# Mutational analysis of a nanobody designed against a Streptomyces PRC-barrel protein

The target was a PRC-barrel domain-containing protein from Streptomyces, or possibly one domain of it. Its site combined a hydrophobic loop with a more polar, acidic stretch of helix and loop.

Target sequence: MADDLWSYSPTCGHRSGMDLAGWSVMATDGFVGRVDEHSEEAGDAHLVLDAGAWIFGRLLIPASAVVRCEPEERTIRLGLSRGQVEDAPQHLTETDRADRQYREDVAAYFVAAARARRSAAS

Starting nanobody (VHH): EVQLVESGGGLVQAGGSLRLSCAASGSPVSTYRMGWYRQAPGKQRVVVASINRLGNTYYSNSVKGRFTISRDNAKNTVYLQMNSLKPEDTAVYYCWLMRDMELKYWGQGTQVTVSS

A model of the two together, with the target as the first chain:
């Protein structure tokens, strides 16, 4: 079965049409930023995380990294630690985010992170 | 306590090259996300390049293909190789270190001036 990196898990509580802009994003061990932009396009579902520090830039987070959407708290929970979020490939502009190499780097990073998480959980 | 000392700036003609160095003391540079930002007079600070703890690099579009960030862990030093310099690259260049999603340290800056 093909990896669904760019799709929300059916169990995370995401529903089509949710406006996630401005929601808090929580790693397993704390706050990492807010949703700047997001998409639910089939095969391209993701969040753009704004970590708050001007120098840090933005992170493209594939939807599969979301383990829980909490509408009443306006909170997204990721299955990653703060350190793992910090290590993800960054971008500073929308042009950077559309770059093919950047997208490939993001996919490779999150596939590896997801594999490590499944191994530790077993 | 971490101290950062930049060097390698100067005056260069357009099309030329410079290599900036940022020597760190007090902690291994490999434990930080690190990089360079620049600021020209009257302009906002702009991130130029960064390298994360895993060695993944980022470049702003204005420098992509011309600048290369690298680090030498044995010398505890970060470099910015700047090729094909243009007058719009004129600025003070600062190295910086980030950890725990926070900017922790930055240097005094080194001036780069590119004449046409």
């Amino acid at each position: 079965m093909a990896d669904d990196l760019w799709s929300y898990s059916p169990t995370c509580g995401h529903r089509s049409g949710m406006d996630l802009a401005g929601w808090s994003v929580m790693a397993t061990d704390g706050f990492v930023g807010r949703v700047d932009e997001h998409s639910e396009e089939a095969g391209d579902a993701h969040l753009v995380l704004d970590a708050g520090a001007w120098i840090f830039g933005r992170l493209l987070i594939p939807a599969s990294a979301v383990v829980r959407c909490e509408p009443e708290e306006r909170t997204i929970r990721l299955g990653l630690s703060r350190g793992q979020v910090e290590d993800a490939p960054q971008h500073l502009t929308e042009t950077d985010r559309a770059d093919r190499q950047y997208r490939e780097d993001v996919a490779a990073y999150f596939v590896a992170a997801a594999r490590a998480r499944r191994s530790a959980a077993s | 306590e971490v101290q950062l000392v930049e060097s390698g700036g100067g005056l260069v003609q357009a099309g030329g090259s410079l290599r900036l160095s940022c020597a760190a003391s007090g902690s291994p540079v490999s434990t930080y996300r690190m990089g360079w930002y620049r600021q020209a007079p009257g302009k906002q600070r702009v991130v130029v390049a960064s390298i994360n703890r895993l060695g993944n690099t980022y470049y702003s579009n204005s420098v992509k293909g011309r600048f290369t960030i690298s680090r030498d862990n044995a010398k505890n030093t970060v470099y910015l190789q700047m090729n094909s310099l243009k007058p719009e690259d004129t600025a003070v260049y600062y190295c910086w270190l980030m950890r725990d999603m926070e900017l922790k340290y930055w240097g005094q800056g080194t001036q780069v001036t590119v004449s046409s």

All structures and outcomes were computed predictions, with no laboratory measurement behind them. Numbering is sequential along each chain and follows no antibody scheme.

Initially, the binder's framework and CDR3 covered target Trp54, Ile55 and Phe56, while CDR1 and CDR2 lay along target Glu86 to Leu92. Each variant was built from and compared with the current lead, at first the starting design.

## D100G and M101F

Carrying D100G and M101F in CDR3, the binder formed a predicted interaction that roughly matched that of the current lead, which was retained. Gly100 removed a charge close to target Glu86 but lost a backbone hydrogen bond to target Arg82. Phe101 added packing against target Ala51 and Arg82 but lost its backbone bond to Glu86. Gains and losses may have cancelled.

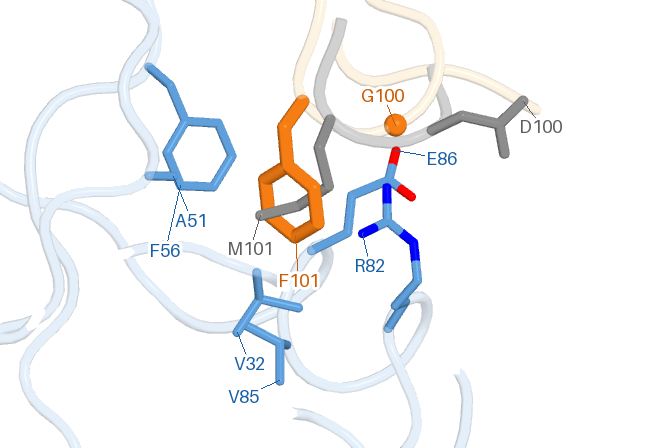
D100G and M101F (old side chains gray, new orange) with target Val32, Phe56, Arg82 and Glu86 (blue). Only one of the repeated predictions is pictured each time, with dashes for its possible hydrogen bonds; only those that persist from model to model count as bonds in the text.

## W96V and D100Y

Taken together, W96V and D100Y in CDR3 appeared to disfavor predicted binding strongly. Binder Trp96 had rested against target Ile55, and Asp100 had bonded through its backbone to target Arg82 and Glu86. The variant could not be placed reliably, leaving the cause unresolved.

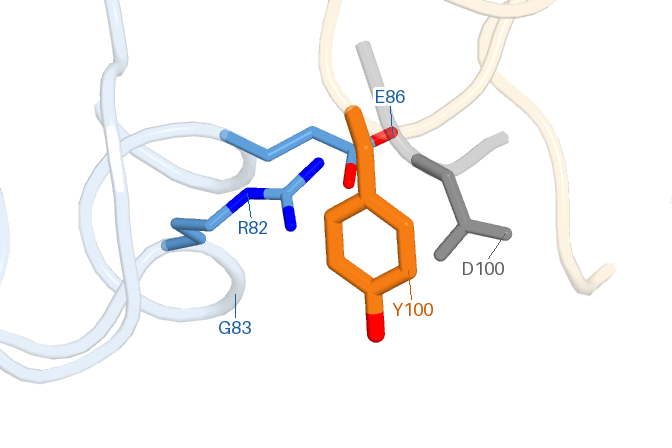
D100Y with target Arg82, Gly83 and Glu86.

## Y58S

For predicted binding, Y58S in CDR2 was beneficial, and this variant became the current lead. The tyrosine had lain across target Gln90, His91 and Leu92 and hydrogen-bonded to Asp96. Serine kept the Leu92 contact and bonded to the Gln90 backbone, while binder Arg33 gained packing against Gln90. A small polar side chain may fit this loop more closely.

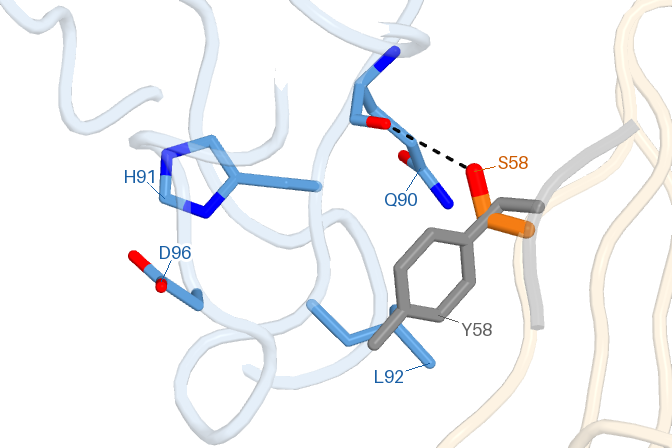
Y58S with target Gln90, His91, Leu92 and Asp96.

## N52I, L54R and W96D

Introducing N52I, L54R and W96D brought a large decline in predicted binding, with no dependable complex. In CDR2, Asn52 had bonded to the target Asp87 backbone, and Leu54 had touched target Asp87 and Tyr109. Replacing binder Trp96 with a charge beside target Ile55 was plausibly costly, but was not tested separately.

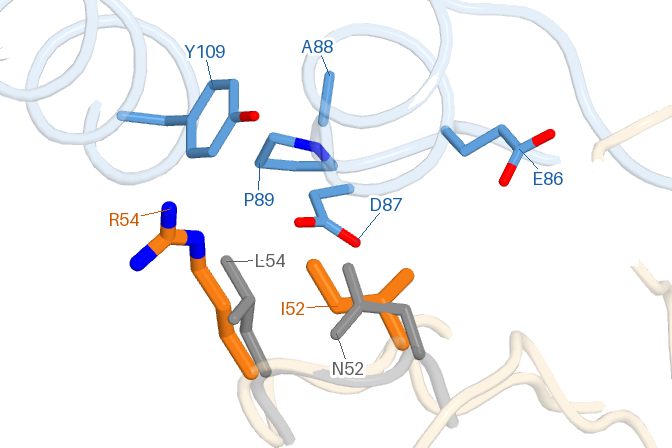
N52I and L54R with target Asp87, Pro89 and Tyr109.

## S50Y and D100N

With S50Y and D100N, the modelled interaction was weaker than that of the current lead. In CDR2, Tyr50 exchanged serine's hydrogen bond to target Gln90 for packing, while Asn100 preserved the aspartate's backbone bonds. Binder Arg33, Ser58 and Met101 lost hydrogen bonds, suggesting a wider disturbance.

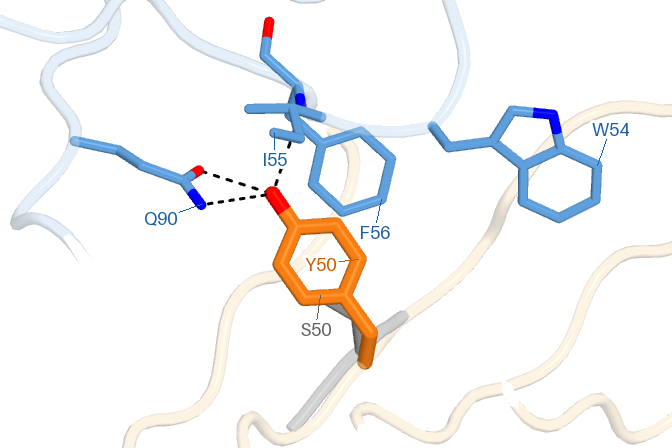
S50Y with target Phe56 and Gln90, the old binder superposed on the new pose.

## S50Y and M98Y

As a pair, S50Y and M98Y appeared to disfavor modelled binding strongly. Binder Ser50 had bonded to target Gln90, and Met98 in CDR3 had contacted target Phe56. The added rings may have crowded the interface, although no reliable structure emerged to show this.

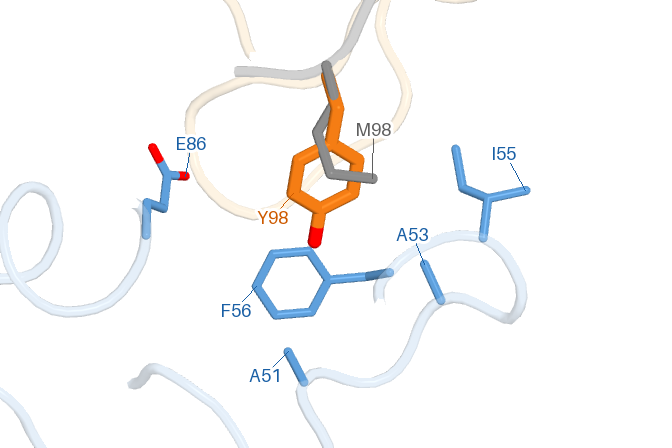
M98Y with target Ala53, Ile55, Phe56 and Glu86.

## S58Y and K104L

For computed binding, S58Y with K104L was detrimental. The restored tyrosine met target Pro89 and Asp105, giving up serine's contacts with target Gln90 and Leu92. Leu104 in CDR3 reached target Ile55, whereas lysine had lacked a steady partner. The result agreed with the earlier preference for serine at binder position 58.

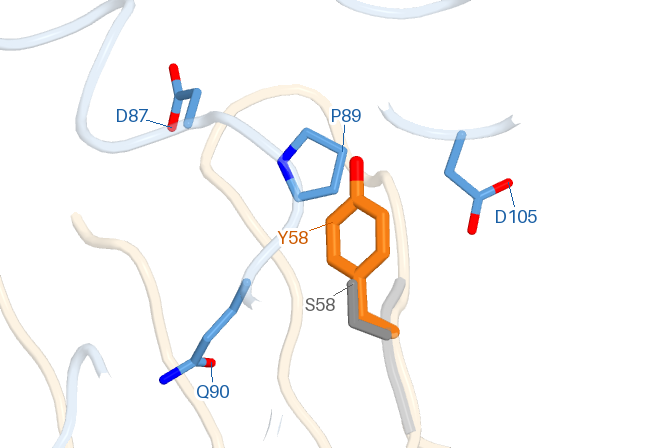
S58Y with target Pro89, Gln90 and Asp105, the old binder superposed on the new pose.

## S50H, S58Q and M101D

Introducing S50H, S58Q and M101D produced a steep fall in predicted binding, and the binder's placement became uncertain. Both serines had bonded to target Gln90, and Met101 had lain against target Val32, Phe56 and Glu86. Aspartate probably suited that hydrophobic and acidic patch poorly, though its share of the loss was unknown.

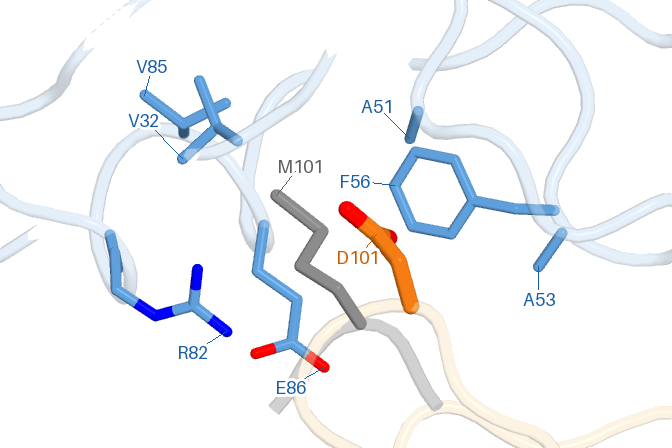
M101D with target Val32, Phe56 and Glu86, the variant superposed on the earlier pose.

## S50L, S58L and W96I

Carrying S50L, S58L and W96I, the binder formed a weaker predicted interaction than the current lead. Leu50 contacted target Phe56, Leu58 covered target Gln90 to Leu92, and binder position 96 switched from target Ile55 to Phe56. This packing apparently did not repay the hydrogen bonds lost by both serines and by binder Arg33.

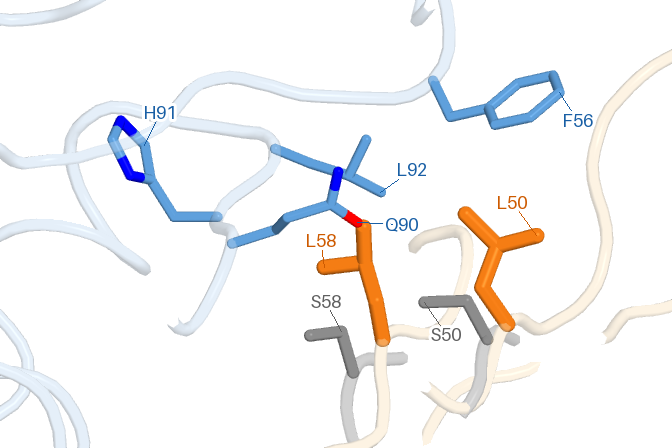
S50L and S58L with target Phe56, Gln90, His91 and Leu92.

## D100G

Taken on its own, D100G appeared to disfavor predicted binding. Glycine removed the charge near target Glu86, but the backbone bonds to target Arg82 and Glu86 disappeared, as did that from binder Met101. Glycine may have loosened CDR3, an effect that M101F might have masked in the earlier pairing.

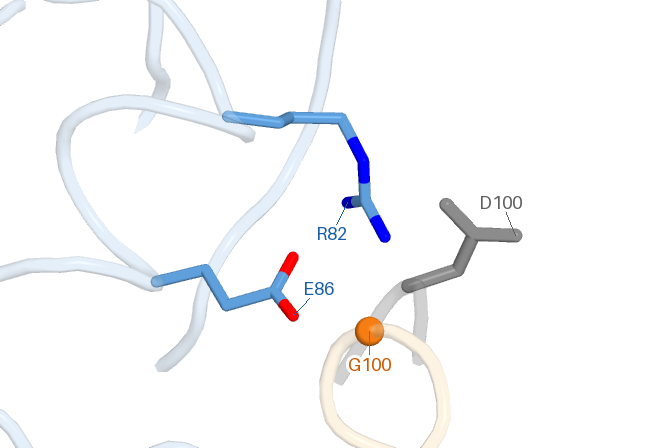
D100G with target Arg82 and Glu86.

## R53H, L54F and D100S

For modelled binding, combining R53H, L54F and D100S was highly detrimental. The mutations replaced the CDR2 arginine that formed a salt bridge with target Asp87, the leucine against target Tyr109 and the aspartate beside target Arg82. Without a trustworthy complex, contacts could not explain the loss.

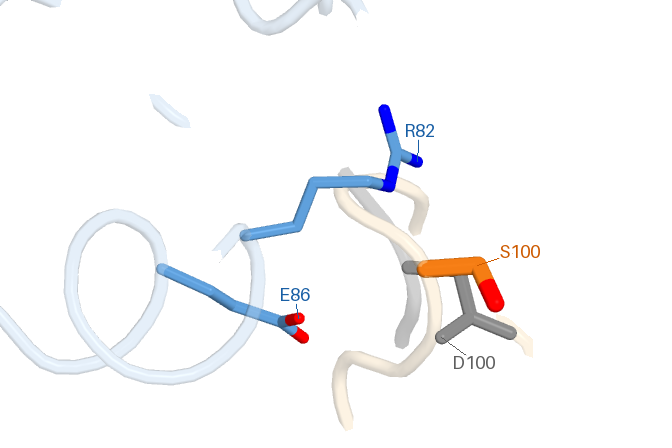
D100S with target Arg82 and Glu86.

## R33L, S50G and N52R

Introducing R33L, S50G and N52R gave a large drop in predicted binding. In CDR1, Leu33 touched target Glu86 but lacked arginine's hydrogen bonds to Glu86, Ala88 and Gln90. Gly50 also lost its bond to target Gln90, while Arg52 kept the bond to the target Asp87 backbone and added Ala88. The binder shifted, drawing its framework off target Ile55 and Leu92, perhaps because several polar anchors were lost together.

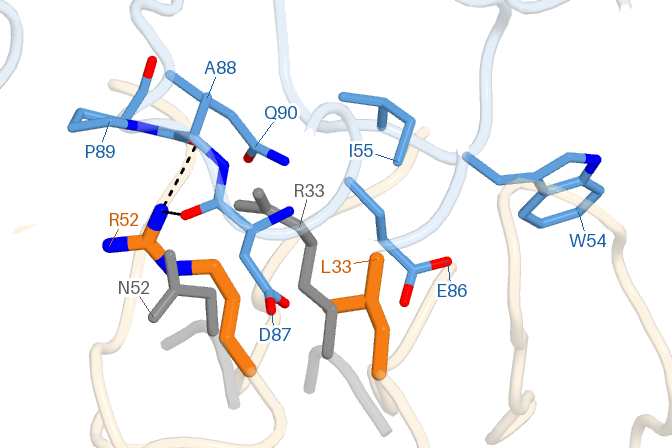
R33L and N52R with target Glu86, Asp87, Ala88 and Gln90.

## S50Y

With S50Y alone, the computed interaction was weaker than that of the current lead. Tyrosine replaced serine's hydrogen bond to target Gln90 with one to that residue's backbone, and packed against target Gln90 and Leu92. These contacts did not explain the decline, although the ring may have been too bulky.

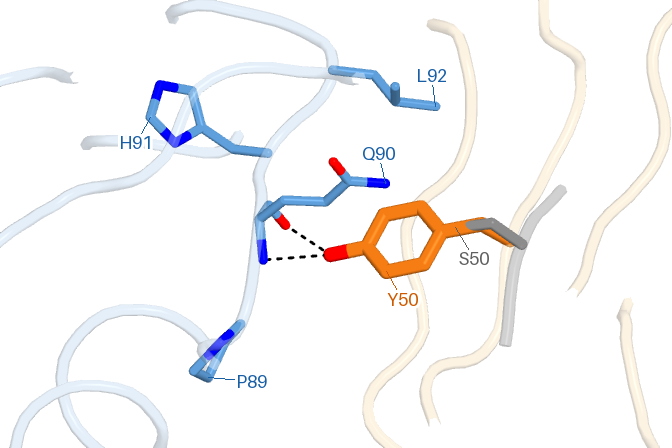
S50Y with target Pro89, Gln90, His91 and Leu92.

## R33H, N56F and M98F

Taken together, R33H, N56F and M98F appeared to favor predicted binding, and all were carried forward. His33 retained contact with target Phe56 and the Glu86 backbone but lost the bonds to Ala88 and Gln90. In CDR2, binder Phe56 kept asparagine's contact with target Pro89 and added Asp105. Phe98 extended beyond target Phe56 to Ala53, Ile55 and Glu86. Broader packing may have outweighed the lost bonds, but no single mutation could be credited.

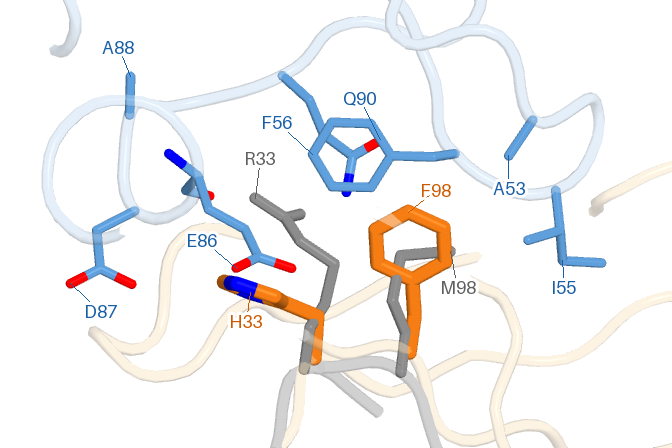
R33H and M98F with target Ala53, Ile55, Phe56 and Glu86.

## H33L and S50N

For predicted binding, H33L with S50N was beneficial, making this variant the current lead. Leu33 kept histidine's packing against target Phe56 while releasing Glu86, and Asn50 preserved the hydrogen bond to target Gln90. The charge of binder Asp100 no longer lay close to target Glu86, possibly easing repulsion. Leu33 had also appeared in a much poorer variant, so its neighbors probably mattered.

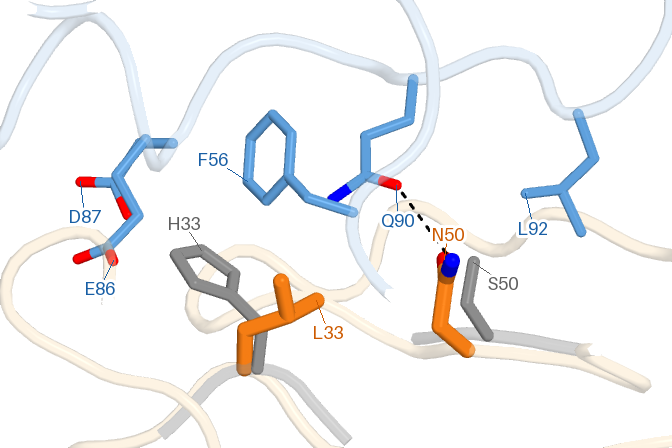
H33L and S50N with target Phe56, Glu86 and Gln90.

## L33E, N52D and S58R

Introducing L33E, N52D and S58R led to a large decline in modelled binding and no credible arrangement of the complex. The replaced residues had engaged target Phe56 and the Asp87 and Gln90 backbones, respectively. New carboxylates near target Glu86 and Asp87, or bulk at binder position 58, could have contributed.

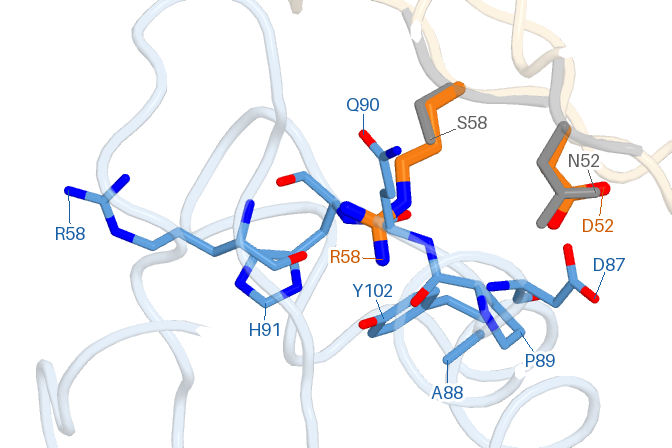
N52D and S58R with target Asp87, Pro89 and Gln90, the variant superposed on the earlier pose.

## L33H and F56L

Carrying L33H and F56L, the binder formed a weaker predicted interaction than the current lead. His33 engaged target Glu86 and Asp87 instead of target Phe56, and Leu56 retained target Pro89 but lost Asp105. Binder Ser58 also lost its bond to target Gln90, suggesting that CDR2 sat less snugly.

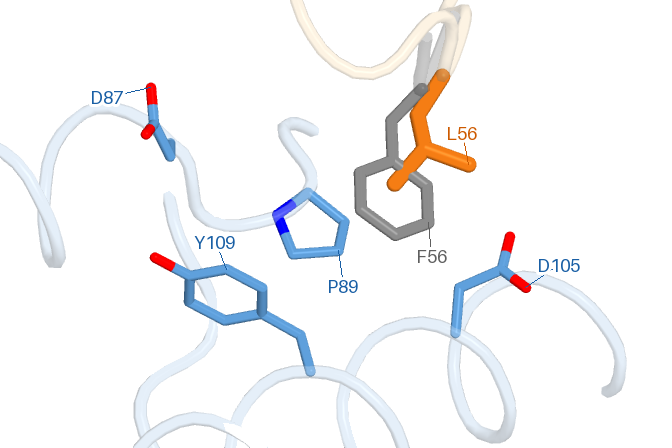
Binder F56L with target Asp87, Pro89, Asp105 and Tyr109.

## F56N and R99Q

Together, F56N and R99Q appeared to disfavor computed binding. Asn56 only grazed target Pro89 and Asp105, where phenylalanine had packed. CDR3 position 99 made marginal contact with target Glu86 both before and after, so the missing ring was the likelier, though unproven, cause.

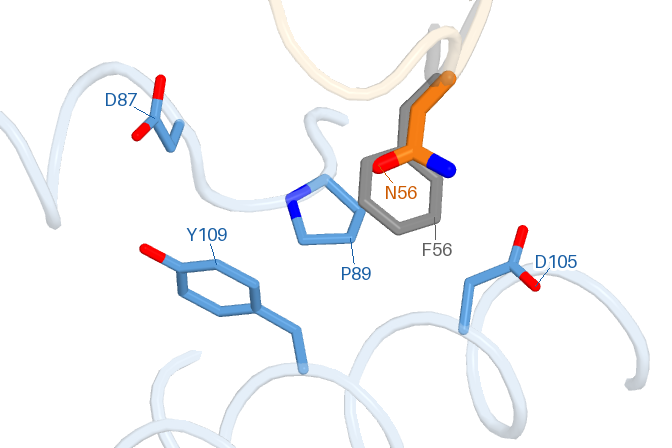
Binder F56N with target Asp87, Pro89, Asp105 and Tyr109.

## L103G

For predicted binding, L103G in CDR3 was highly detrimental. Leucine had packed against target Ile55, whereas glycine made no stable contact. Binder framework residues Tyr37, Arg45 and Val47 all lost target Trp54, despite new packing elsewhere. Leu103 therefore probably helped seat the hydrophobic loop against the framework.

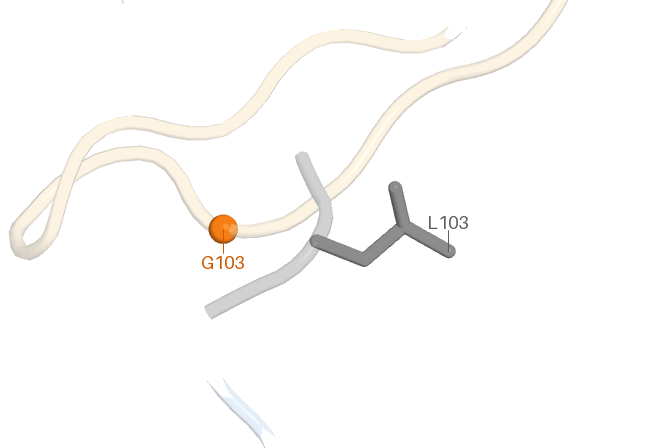
L103G, with the old binder superposed on the new pose.

## Final design: R33L, S50N, N56F, Y58S and M98F

The best design came from Y58S, then R33H with N56F and M98F, then H33L with S50N. Its interface was confidently modelled, and its predicted binding was far better than that of the starting design.

Final sequence: EVQLVESGGGLVQAGGSLRLSCAASGSPVSTYLMGWYRQAPGKQRVVVANINRLGFTSYSNSVKGRFTISRDNAKNTVYLQMNSLKPEDTAVYYCWLFRDMELKYWGQGTQVTVSS

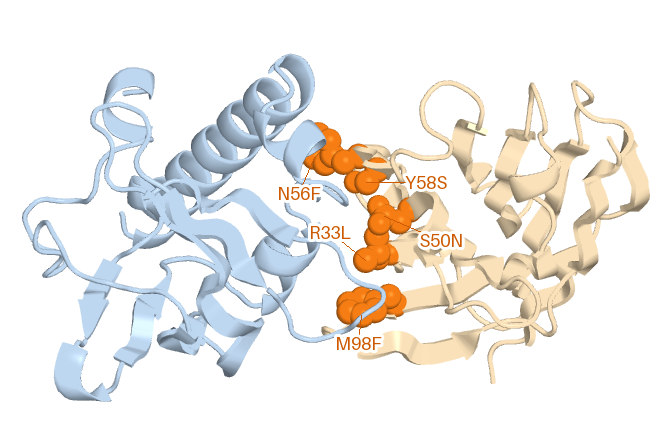
The final complex, with the target pale blue, the binder pale orange and side chains differing from the start as orange spheres.

## What the predictions favored

The predictions favored hydrophobic cover for target Trp54, Ile55 and Phe56, supplied by binder Leu33, Trp96, Phe98 and Leu103 together with framework Tyr37, Arg45 and Val47. Of these, only Leu103 was tested alone. Beside target Gln90, they favored compact hydrogen-bonding residues, Asn50 and Ser58. Combined mutations also pointed to an aromatic ring at binder position 56, against target Pro89 and Asp105.

Along the acidic stretch, the best design retained binder Asn52 as a hydrogen-bond donor, Arg53 as a positive charge and Leu54 as a packing partner for target Asp87. Binder Asp100 and Met101 held target Arg82 and Glu86 through backbone bonds and packing.

The predictions argued against bulky residues at binder positions 50 and 58, glycine at 103 and, as a lone mutation, glycine at 100. On weaker evidence from combined mutations, they also disfavored acidic side chains at binder positions 33, 52, 96 and 101, which faced hydrophobic or acidic parts of the target.